Biochemist: Which surface of the target, a dinitrogenase iron-molybdenum cofactor biosynthesis protein, does this nanobody cover?

The target is: MKVAITSSGKELTSLPDKRFGRCNYFVIYDTENDSVEVVDNPNRDHNEGAGPAAVQLIASKGAGKIITGHLGDKAATVAKRLGMEMTPLDDNQRSVEEVIQMIRQNN

The starting binder is: QVQLQESGGGLVQAGGSLRLSCAASGSTLSNLSTGWYRQAPGKQREFVAISLPTQLAYAGSVKGRFTISRDNAKNTVYLQMNSLEPEDTAVYYCNVVKGTAIYWGQGTQVTVSA

Structural biologist: Mostly a helical face, from target Pro52 to Ser60 and Val78 to Leu82, plus nearby Val39 and Pro42. Numbering is sequential along each chain. All structures here are modelled, so every effect on binding is a prediction rather than a measurement.

Biochemist: How does I102N affect the favourability of binding?

Structural biologist: It is predicted to fall sharply. In CDR3, Ile102 rests against target Pro42 and Ala53; with asparagine, no reliable complex emerges. A polar amide probably suits that nonpolar patch poorly.

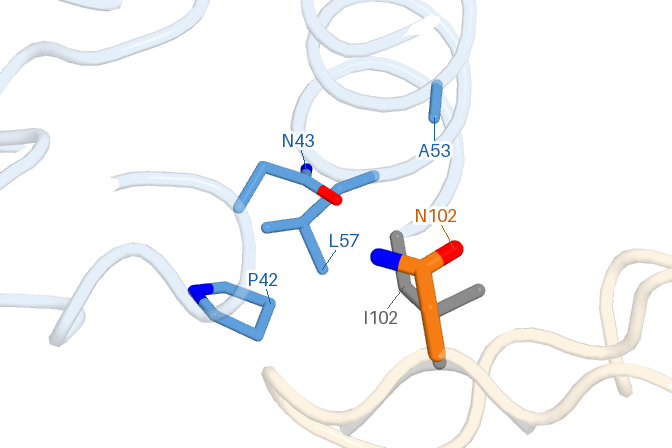
I102N overlaid on the parent pose near target Pro42 and Ala53, with the old side chain gray, the new orange and target residues blue. Dashes in these pictures mark polar contacts in a single prediction; the description keeps to bonds found in a majority of the models.

Biochemist: Is T100N beneficial, detrimental or neutral?

Structural biologist: Beneficial in the models, so this becomes the parent sequence. The CDR3 residue keeps its contact with target Val39 and adds a hydrogen bond to Lys61, which may explain the gain.

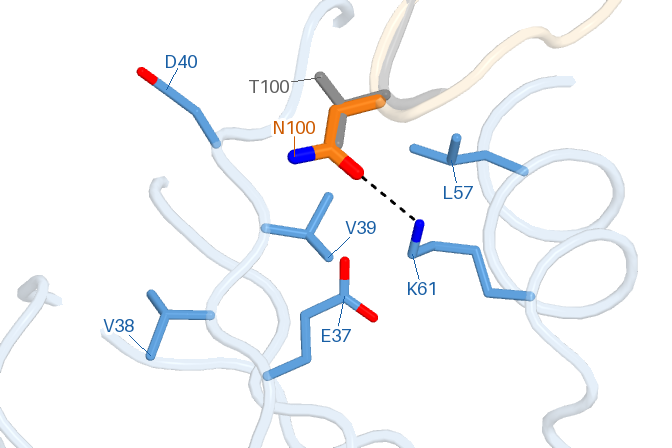
T100N near target Glu37, Val39 and Lys61.

Biochemist: True or false: Q55K+L56F binds less well than the parent sequence.

Structural biologist: False; predicted binding improves, and both CDR2 mutations carry forward. Like glutamine, Lys55 lies against target Leu82 and hydrogen-bonds to its backbone. Binder Phe56 grazes target Arg81 and Leu82, where leucine has no lasting contact. These small differences don't clearly explain the gain.

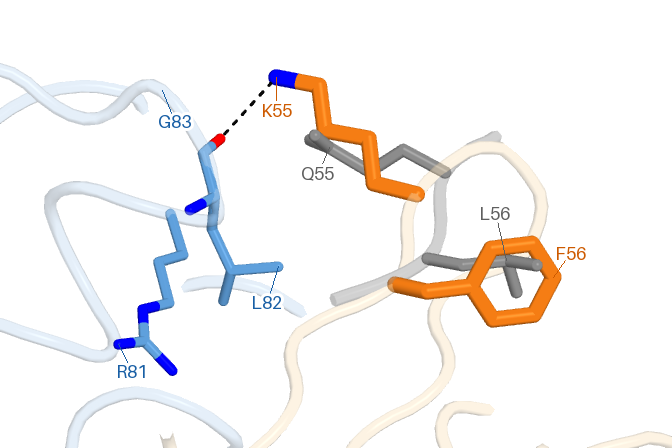
Q55K+L56F near target Arg81, Leu82 and Gly83.

Biochemist: What does L52Q do to favourability?

Structural biologist: It drops steeply in the prediction. CDR2's Leu52 covers target Ala59, Ser60 and Leu82, whereas glutamine leaves the binder's placement uncertain. That suggests the site needs a hydrophobic side chain.

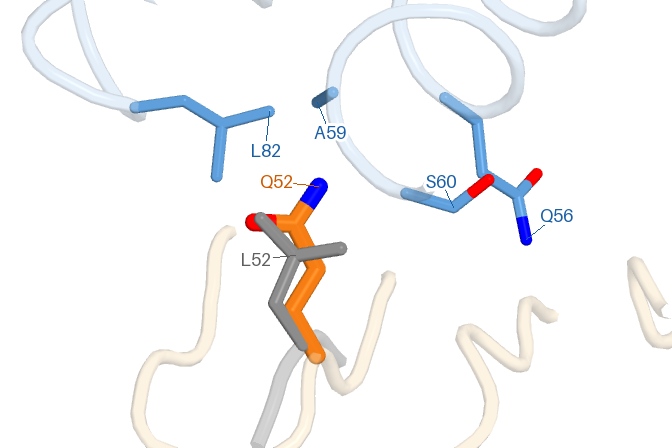
L52Q overlaid on the parent pose near target Ala59, Ser60 and Leu82.

Biochemist: Which label fits V97L+I102W?

Structural biologist: Strongly detrimental, as computed. In CDR3, Leu97 keeps valine's contacts with target Leu57 and Ser60 but loses Gln56. Binder Trp102 meets target Gln56 and Leu57 instead of Pro42 and Ala53. The combined bulk may displace the loop.

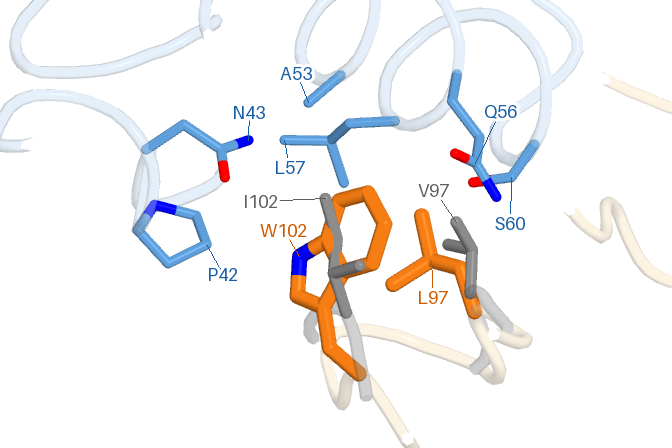
V97L+I102W near target Pro42, Ala53, Gln56 and Leu57.

Biochemist: True or false: S33A weakens binding.

Structural biologist: True, by prediction. CDR1's Ser33 hydrogen-bonds to target Gln56, while alanine only brushes that residue and Ser60. The missing hydroxyl is the likely cause.

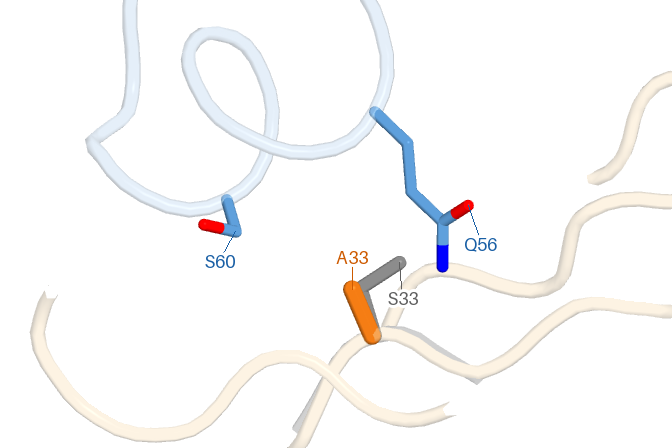
S33A near target Gln56 and Ser60.

Biochemist: How does favourability respond to N100S?

Structural biologist: It is predicted to stay about level, and the parent sequence keeps Asn100. Serine gives up target Val39 but still hydrogen-bonds to Lys61, suggesting that bond matters more.

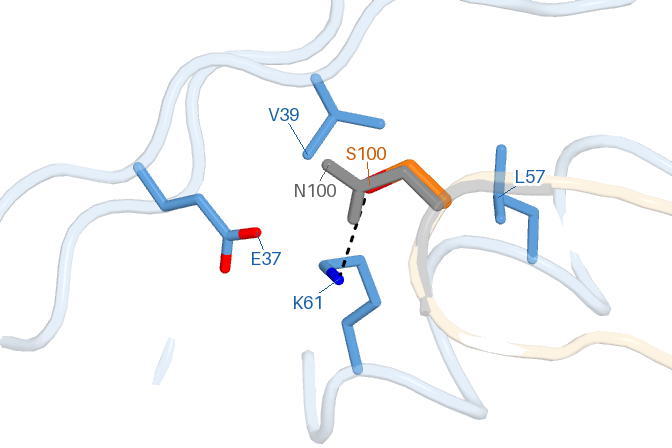
N100S near target Val39 and Lys61.

Biochemist: Is G99H+I102T beneficial, detrimental or neutral?

Structural biologist: Detrimental, as modelled. CDR3's His99, like glycine, only skims target Leu57 and Lys61. Binder Thr102 trades isoleucine's packing for glancing contacts with target Pro42, Asn43 and Leu57. I suspect that loss, though this step doesn't isolate it.

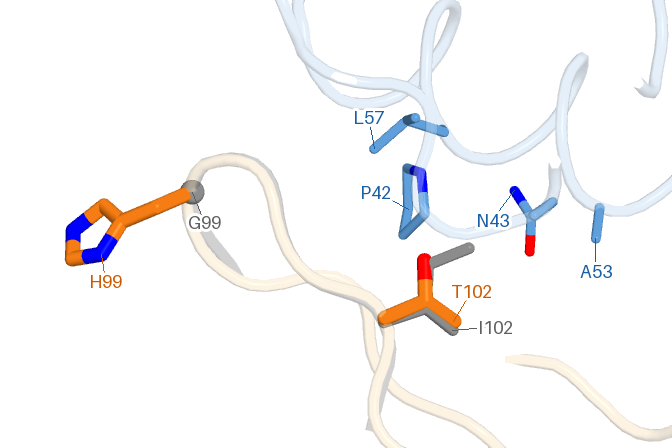
G99H+I102T near target Pro42, Asn43, Ala53 and Leu57.

Biochemist: True or false: Y58I binds less well.

Structural biologist: False; expected binding is about the same, and Tyr58 stays. This CDR2 position hydrogen-bonds to target Arg81 through its backbone, which isoleucine also supplies.

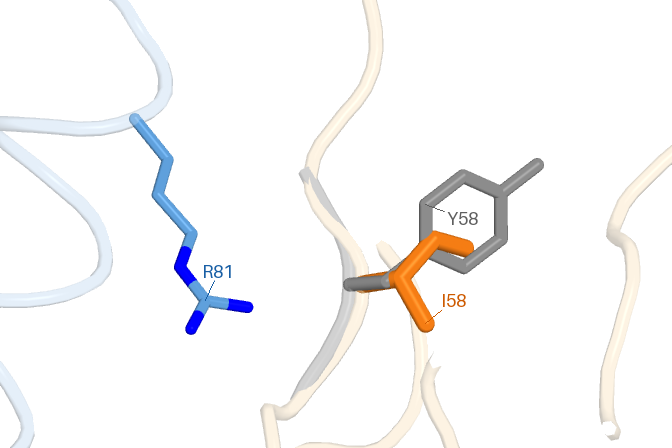
Y58I near target Arg81.

Biochemist: How does L52D+N95S affect favourability?

Structural biologist: It goes far down in the models. CDR3's Ser95 preserves asparagine's hydrogen bond to target Gln56. Binder Asp52, unlike leucine, misses target Leu82 and scarcely reaches Ala59 and Ser60. Burying a charge there is plausibly costly, though either mutation could contribute.

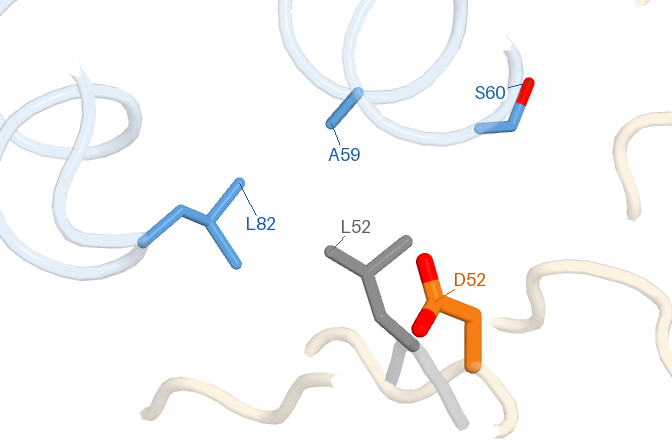
L52D near target Ala59, Ser60 and Leu82.

Biochemist: How would you label V97L alone?

Structural biologist: Detrimental to predicted binding. Leucine retains target Gln56 and Leu57 but loses Ser60, and binder Ile102 comes away from target Ala53. Even one extra carbon seems to disturb the fit.

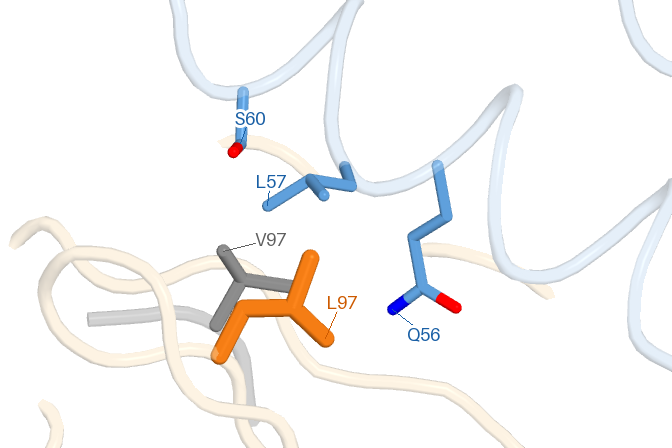
V97L near target Gln56, Leu57 and Ser60.

Biochemist: True or false: G35F+N95G weakens binding.

Structural biologist: True, and the predicted loss is large. CDR1's Gly35 lightly touches target Gln56, to which binder Asn95 hydrogen-bonds; the variant finds no convincing placement. Phenylalanine may crowd the site while glycine removes a bonding partner.

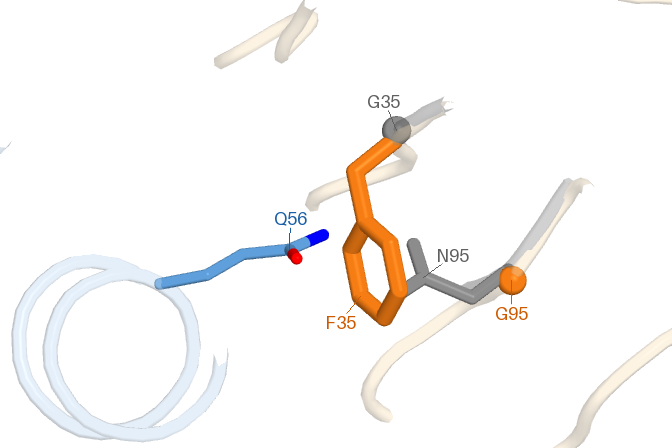
G35F+N95G overlaid on the parent pose near target Gln56.

Biochemist: What happens to favourability with F56L+N100T?

Structural biologist: It is computed to decrease. Both positions revert to their starting residues: binder Leu56 loses a faint touch on target Leu82, and binder Thr100 keeps target Val39 but loses the Lys61 bond. That fits a role for the bond without proving it.

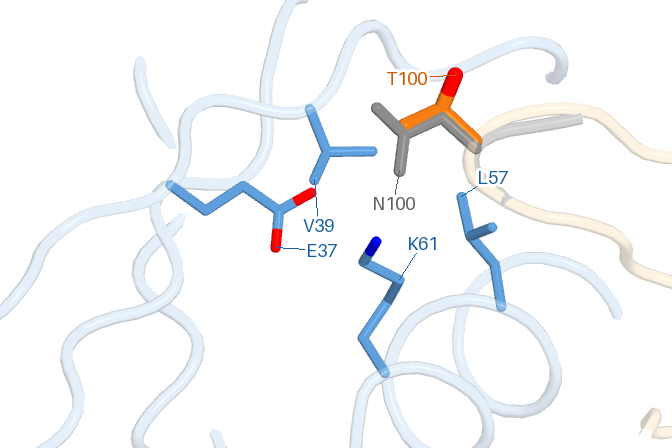
N100T near target Val39 and Lys61.

Biochemist: Is K55Y+V97T beneficial, detrimental or neutral?

Structural biologist: Severely detrimental, by prediction. Binder Lys55 sits against target Leu82, and binder Val97 against target Gln56, Leu57 and Ser60. The variant has no dependable structure to compare. Threonine's polarity or tyrosine's bulk could be responsible.

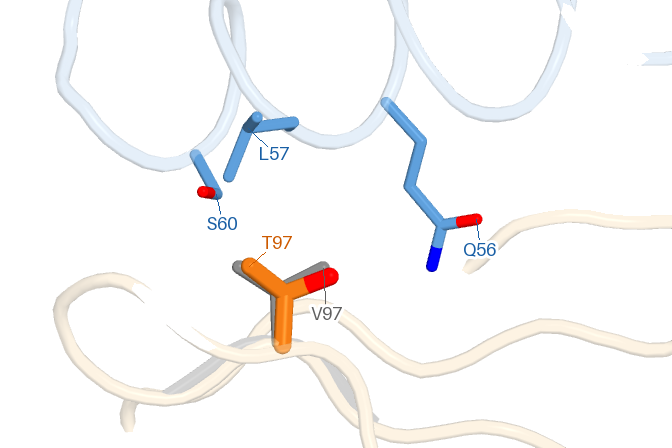
V97T overlaid on the parent pose near target Gln56, Leu57 and Ser60.

Biochemist: True or false: L52V+P53F binds less well.

Structural biologist: False; it is predicted to bind better and becomes the parent sequence. Binder Val52 keeps target Ala59 and Leu82 but releases Ser60. Its CDR2 neighbour Phe53 now covers that serine, whereas proline makes no consistent contact. The pair seems to share leucine's job, so neither earns sole credit.

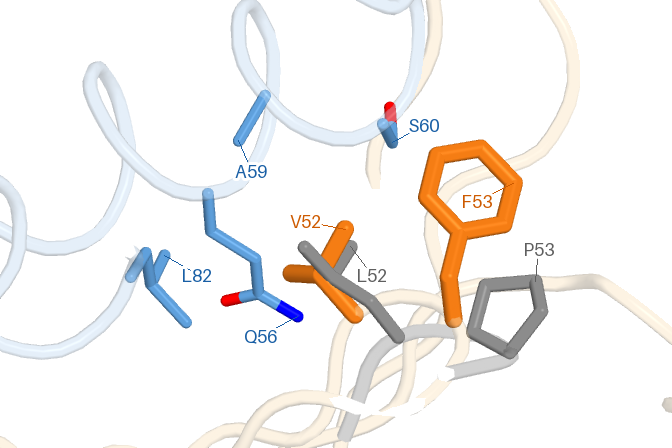
L52V+P53F near target Ala59, Ser60 and Leu82.

Biochemist: How does A57Y+N100F affect favourability?

Structural biologist: It plunges in the prediction. CDR2's Ala57 nestles against target Val78, Arg81 and Leu82, while binder Asn100 touches target Val39 and now bonds to both Glu37 and Lys61. The variant cannot be placed reliably. Tyrosine may be too large, and phenylalanine cannot make those hydrogen bonds.

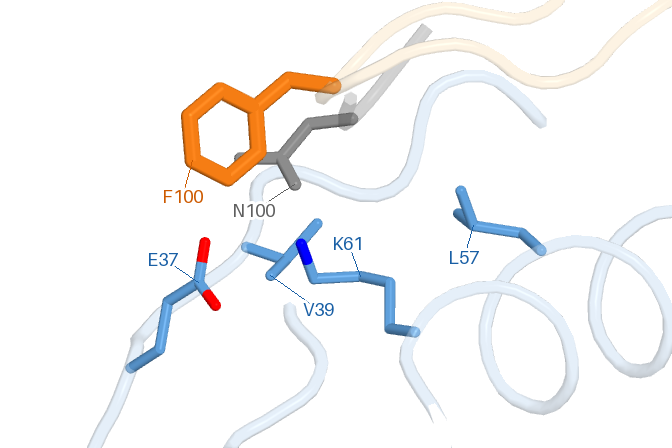
N100F overlaid on the parent pose near target Glu37, Val39 and Lys61.

Biochemist: Which design is best overall?

Structural biologist: L52V+P53F+Q55K+L56F+T100N, predicted to bind far better than the start, with a confidently modelled interface: QVQLQESGGGLVQAGGSLRLSCAASGSTLSNLSTGWYRQAPGKQREFVAISVFTKFAYAGSVKGRFTISRDNAKNTVYLQMNSLEPEDTAVYYCNVVKGNAIYWGQGTQVTVSA

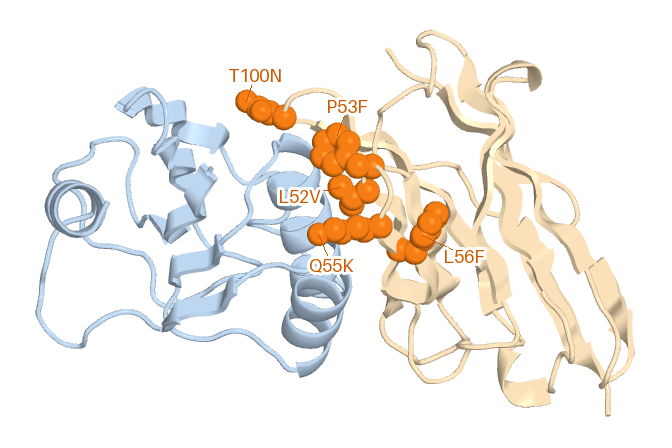
The final complex, with the target pale blue, the binder pale orange and the mutated side chains as orange spheres.

Biochemist: What does this target want from a binder?

Structural biologist: The predictions favour hydrogen bonds to target Gln56, from binder Ser33, Tyr37 and Asn95, surrounded by snug hydrophobic packing. On the binder, that means Val97, Ile102, Phe47, Ile50 and a nonpolar residue at 52, best as valine paired with Phe53. Binder position 100 does well with asparagine or serine reaching target Lys61, and binder Lys55 and the backbone at 58 hold the edge at target Leu82 and Arg81.

The models argue against polar residues at binder 52 or 102, enlarging Val97 and removing the Ser33 hydroxyl. Large aromatics at binder 35, 57, 100 or 102 also look risky, though that evidence comes only from paired mutations.